Q: The target is a type II toxin-antitoxin system MqsR family toxin from Bacillales: MPRIAEPREIIDFLTAVKHVAARPGGFDLIPRKETLNVLAEHGWGRSFPRTVVRSLTIRNYSHTDADRDRPGEIWVFGTRIQSVSFYIKLKLDRVDGRHMVRCLSFHPEREGMEPLRFPYQVP

The starting nanobody, numbered sequentially, is: QVQLVESGGGLVQAGGSLRLSCVVSGSISGILNVGWYRQAPGKQRELVAAIDIDGVTYYVDSVKGRFTISKDNAKKTVYLQMNSLKPEDTADYFCNLAIFSETIKHVWGQGTQVTVSS

Computed backbone of the complex, before any changes:
Amino acid sequence: MPRIAEPREIIDFLTAVKHVAARPGGFDLIPRKETLNVLAEHGWGRSFPRTVVRSLTIRNYSHTDADRDRPGEIWVFGTRIQSVSFYIKLKLDRVDGRHMVRCLSFHPEREGMEPLRFPYQVP
Amino acid sequence: QVQLVESGGGLVQAGGSLRLSCVVSGSISGILNVGWYRQAPGKQRELVAAIDIDGVTYYVDSVKGRFTISKDNAKKTVYLQMNSLKPEDTADYFCNLAIFSETIKHVWGQGTQVTVSS
């Protein structure tokens, strides 16, 4: 079940993500079919999701899920790009003593997905 | 070793203003964000405002439009400008620094008391 994190947790997560993603090798775009297709459709390079992630704020936060397959949590954000609502899943992971940001999803929001919530977005 | 020293608290009448300062000293790397928290008697410590290294800010709803967090990197100082103060703003105010190393760790200041009289 998804949870709504408190603002401090989200701010800590986002600032850690930005810190780690700024390092060489700190950002790992998981090559899901949906993610790769949207990049190809728009002519965006594989660095584009990293750029978007670095601009996220607490206003983009949606919800936090447990990772069903591994320890840790998956953090879900949303943002509008060219008038389309994008669904972004992030995990801050540690592999071989090094932290990295896993971008598990980066694609338009679709039916059948857990809906984007935006609990801290001001209207 | 990182240390945080708050100042600027005091007694003020409702509607008044105060500016809190948090001076960060010591050798640090991995700074993520700085926050101001407050704790009223009998209550849990709550986040009031935060600012990251890029200057992006967050405010809790109860202080939006009245409080402003800012920083001066040259002075290693973070400020909380508190305007239109209300008695419910009365609390001990703490500066907090979030640092990333193996995990996210927090360093706290000693606090500065703000008392708003009606």

A: All structures and binding effects here are model predictions, and experiments might show something different.

Q: The binder's Asn33, in CDR1, touches target Ile11 and hydrogen-bonds to Asp12 and Thr15. Suppose N33T were present. Would the nanobody become a poorer binder?

A: No, a better one by prediction, so this becomes the working design. Thr33 hydrogen-bonds to target Arg8 and Asp12 and rests against Thr15, while binder Asn96 gains bonds to Arg8. A shorter polar side chain may let this target helix settle closer.

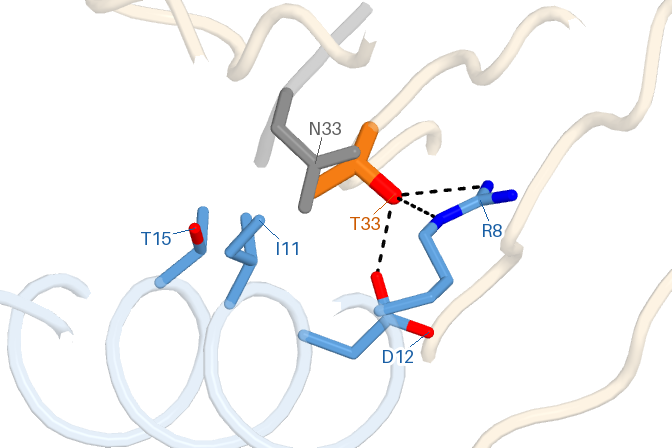
N33T, with the old side chain gray, the new one orange, and target Arg8, Ile11, Asp12 and Thr15 blue. The close-ups each come from a single predicted structure, whose polar contacts are dashed; only those that persist from model to model count as bonds in the text.

Q: In CDR3, Phe100 contacts target Ala16, Val20, Leu92 and His99, and binder Ser101 has a backbone hydrogen bond to that histidine. Will the target be bound less tightly after F100L/S101R?

A: No, more tightly in the prediction, and both changes are kept. Leu100 touches only His99, Arg101 retains the backbone bond, and binder Asp54 gains a hydrogen bond to target His19. The contacts don't clearly explain the gain or single out either change.

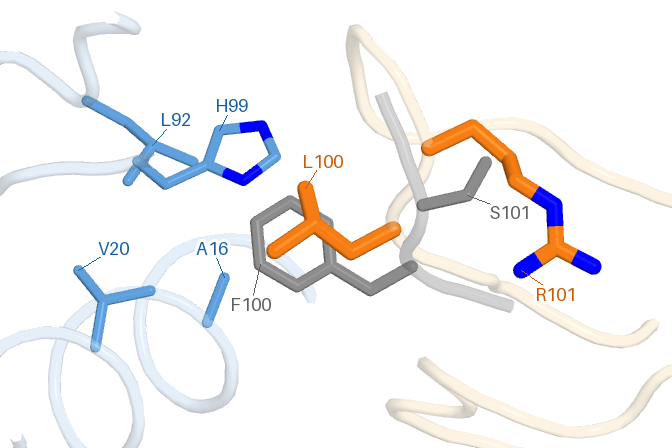
F100L/S101R beside target Ala16, Val20, Leu92 and His99.

Q: Binder Glu102 also makes a backbone bond to target His99. Would E102P be a gain or a loss for binding?

A: A predicted loss. Pro102 keeps that bond and touches target Arg94, but binder Arg101 loses its bond to His99. Proline's rigid ring may constrain the loop unfavorably.

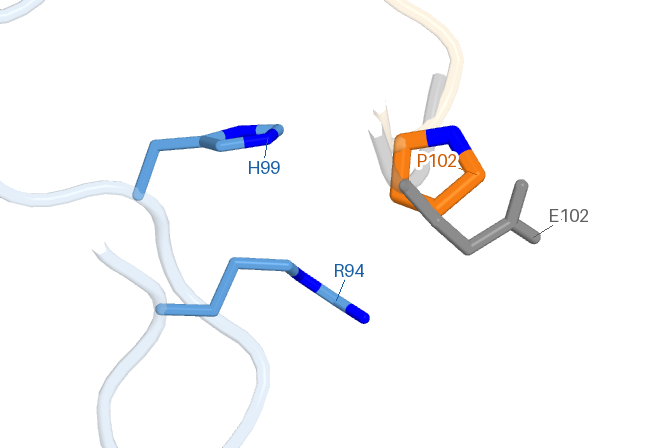
E102P beside target Arg94 and His99.

Q: Ala50, in CDR2, only grazes target Arg8. Is the A50G variant worse at binding than the working design?

A: Yes, it is predicted to be worse. Gly50 has no lasting contact, and packing is lost from binder Tyr37 and Leu47 to Arg8, and from binder Asp52 to target Thr15. Alanine's methyl group may support its neighbors.

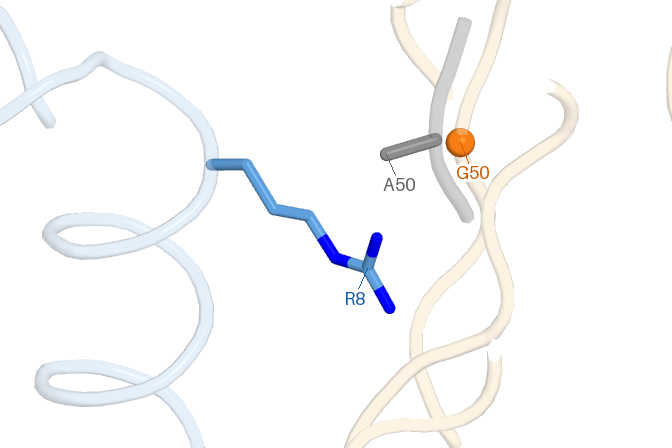
A50G beside target Arg8.

Q: Binder Val34 brushes target Arg8, and Asn96 in CDR3 hydrogen-bonds to it. Suppose V34H/N96D were present. Would this be a poorer binder?

A: No, it is modelled as about equally good, and neither change is kept. Asp96 forms a salt bridge with Arg8, which His34 hardly reaches. Lost CDR2 contacts with target Thr15 and His19 may offset the bridge.

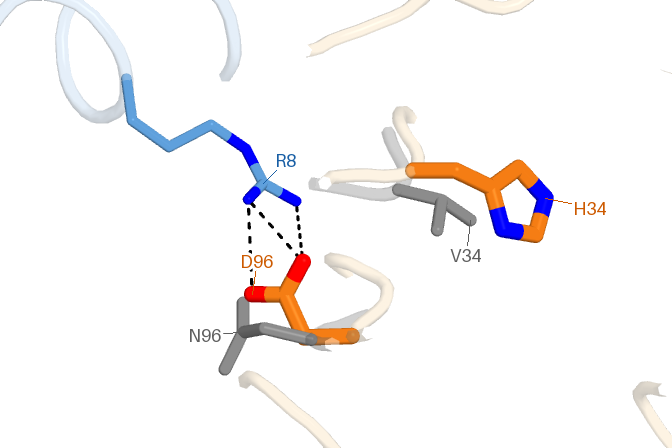
V34H/N96D beside target Arg8.

Q: Binder Ile53 lies against target His19, and binder Leu97 skims target Arg8. Will the target be bound less tightly after I53V/L97Y?

A: No, about as tightly by prediction, so the working design stands. Both new residues reproduce the old contacts, which may explain it, although binder Asp52 stops packing against target Thr15.

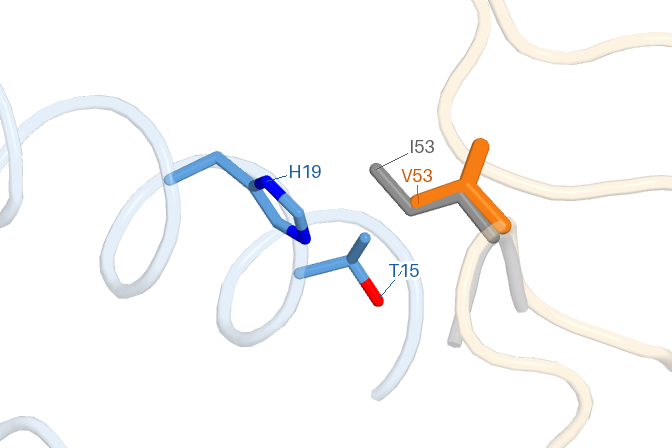
I53V beside target Thr15 and His19.

Q: Gly35, in CDR1, scarcely touches target Arg8, the partner of binder Asn96. Would G35D/N96W be a gain or a loss?

A: A large predicted loss, with no reliable placement of the binder. Added bulk may crowd Arg8, but there are no contacts to confirm that.

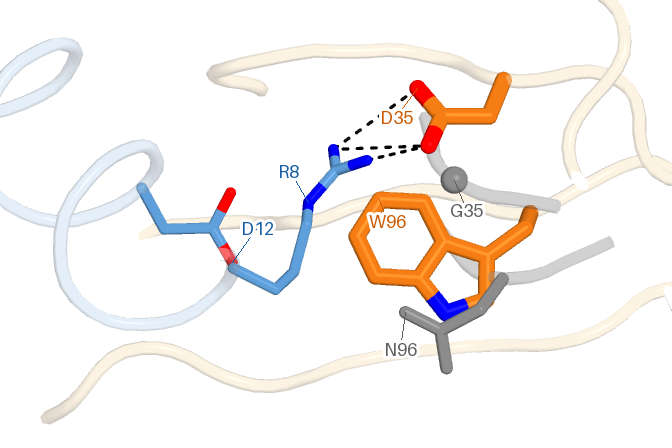
G35D/N96W with target Arg8 and Asp12.

Q: Binder Leu32 covers target Thr15 and Ala16, and binder Leu100 meets target His99. Is the L32G/L100P variant worse than the working design?

A: Yes, its computed binding is far worse. The binder shifts, leaving Gly32 barely at Thr15 and Pro100 against target Thr15 and His19. Binder Thr33 and Tyr37 lose hydrogen bonds to target Arg8, and Thr33 another to target Asp12. Lost leucine packing and altered loop shapes could both contribute.

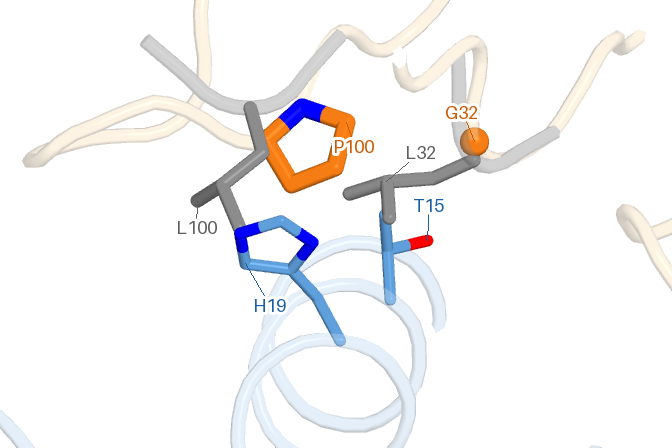
L32G/L100P beside target Thr15 and His19, with the old binder laid onto the new pose.

Q: Suppose L32Q/G35D were present, replacing that same Leu32 and the glycine near target Arg8. Would this be a poorer binder?

A: Yes, a far poorer one by prediction, with no dependable bound structure. Both variants containing G35D fare this way, suggesting little room there, though it never appears alone.

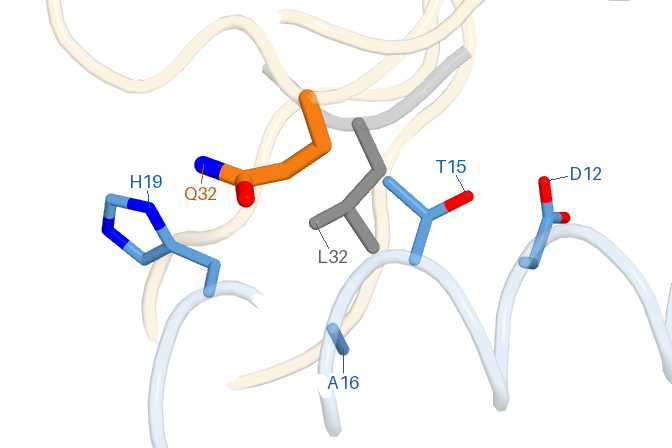
L32Q with target Asp12, Thr15, Ala16 and His19.

Q: Tyr58, in CDR2, rests on target Pro7 and Ile11, while binder Leu97 hardly meets target Arg8. Will the target be bound less tightly after Y58W/L97F?

A: Yes, less tightly in the model. Trp58 keeps those contacts and adds target Ile58, while Phe97 stays marginal. The contacts don't explain the loss.

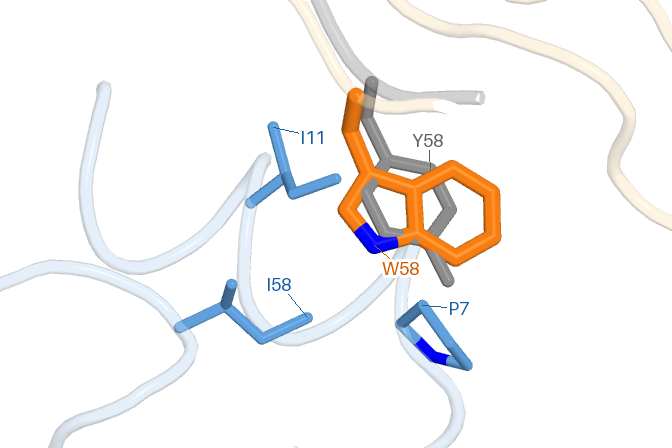
Y58W beside target Pro7, Ile11 and Ile58.

Q: Binder Ile53 touches target His19, and binder Glu102 has its backbone bond to target His99. Would I53V/E102G be a gain or a loss?

A: Neither one, by prediction. Both contacts survive, though binder Arg101 loses its His99 bond. The glutamate side chain seems dispensable.

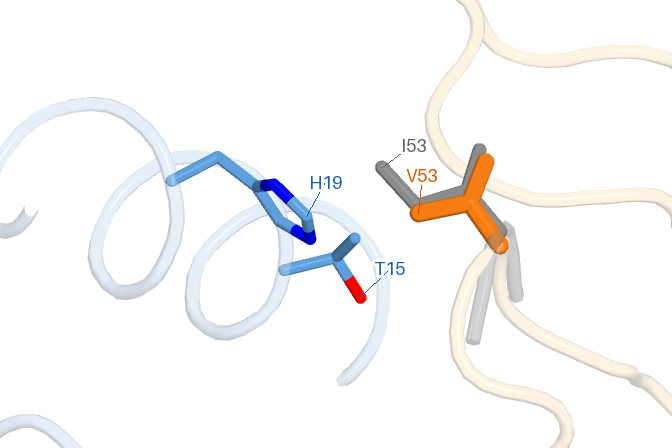
I53V near target Thr15 and His19.

Q: Binder Thr33 bonds to target Arg8 and Asp12 and touches Thr15, while binder Gly55 has no consistent contact. Is the T33S/G55D variant worse at binding?

A: No, it is predicted to be about equivalent, and is not adopted. Ser33 keeps both bonds, probably because it too carries a small hydroxyl side chain, and Asp55 stays unengaged. Binder Asp52 gains a hydrogen bond to Thr15, while binder His106 loses one to Asp12.

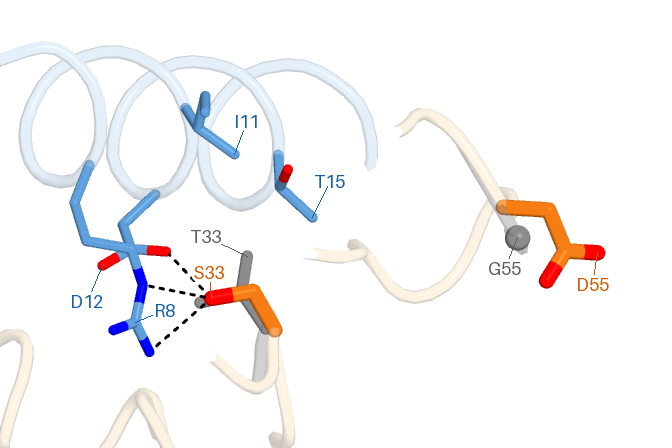
T33S/G55D with target Arg8, Ile11, Asp12 and Thr15.

Q: Binder Asp52 leans on target Thr15, and binder Asn96 hydrogen-bonds to target Arg8. Suppose D52T/N96D were present. Would this be a poorer binder?

A: No, a better one is expected, and both changes join the working design. Thr52 only brushes target Ile11 and Thr15, while Asp96 keeps a backbone bond to Arg8 and forms a salt bridge with it. Charge pairing plausibly helps when target His19 stays engaged, unlike in V34H/N96D, but neither change is isolated.

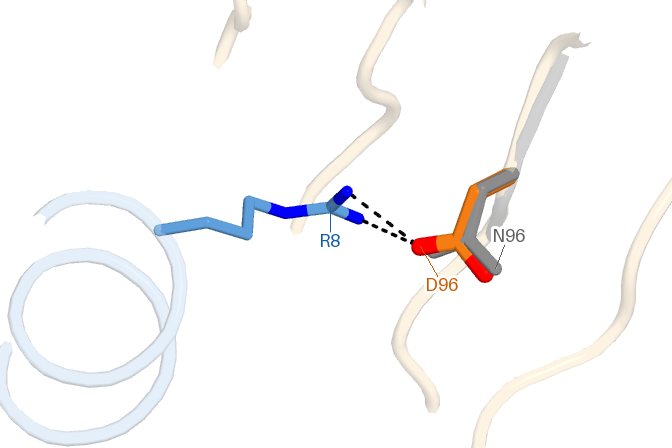
N96D beside target Arg8.

Q: Binder Ile53 still rests on target His19. Will the target be bound less tightly after I53V alone?

A: No, about equally tightly by prediction, so isoleucine stays. Valine also reaches His19, suggesting the extra carbon adds little.

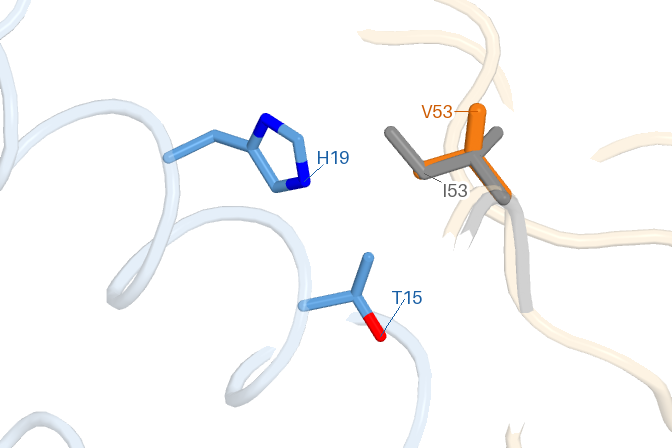
I53V with target Thr15 and His19.

Q: With binder Thr33 bonded to target Arg8 and Asp12, and binder Ile53 on target His19, would T33D/I53H be a gain or a loss?

A: A large computed loss. Asp33 forms a salt bridge with Arg8 and touches target Ile11, but sits near the likewise negative Asp12. His53 loses hold of His19, and binder Asp54 loses its hydrogen bond there. Repulsion, the lost contacts or both may be responsible.

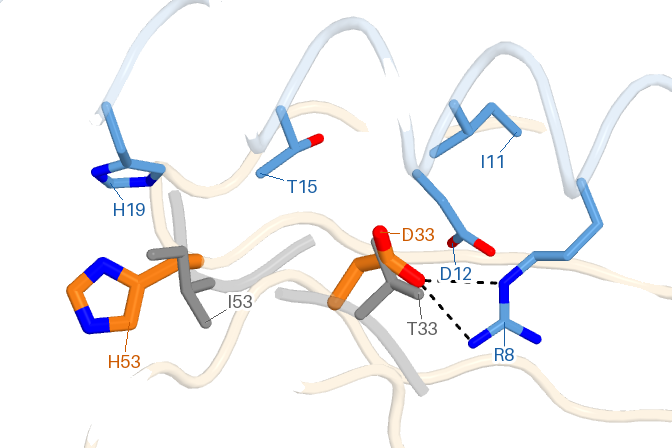
T33D/I53H with target Arg8, Ile11, Asp12, Thr15 and His19.

Q: Which design is best overall?

A: The one carrying N33T/D52T/N96D/F100L/S101R, which has a confidently modelled interface and is predicted to bind far better than the start: QVQLVESGGGLVQAGGSLRLSCVVSGSISGILTVGWYRQAPGKQRELVAAITIDGVTYYVDSVKGRFTISKDNAKKTVYLQMNSLKPEDTADYFCDLAILRETIKHVWGQGTQVTVSS

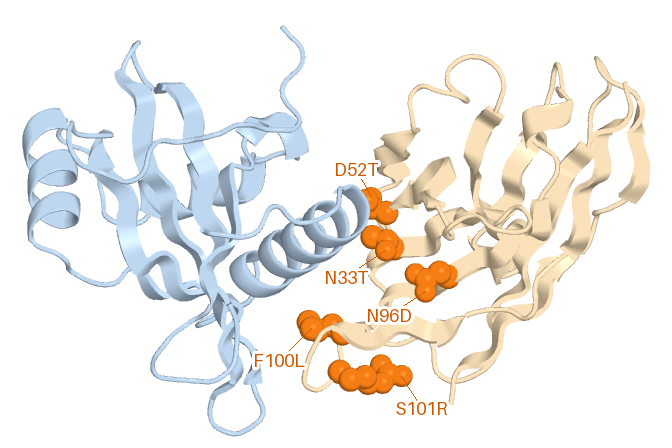
The final complex, with the target pale blue, the binder pale orange and changed side chains as orange spheres.

Q: What does this target want from a binder?

A: The predictions favor surrounding target Arg8 with an acid at binder position 96, a small hydroxyl side chain at 33, and framework Tyr37 and Leu47. Binder Thr33 and His106 also hydrogen-bond to target Asp12. Along that helix, they favor packing from binder Leu32, Tyr58 and isoleucine or valine at 53, with binder Asp54 bonding to target His19. CDR3 holds target His99 through Leu100 and backbone bonds at 101 and 102.

On the binder, the predictions disfavor glycine at 50 and proline at 102. Paired changes also caution, less specifically, against aspartate at 33 or 35, tryptophan at 58 or 96, histidine at 53, proline at 100 and giving up Leu32.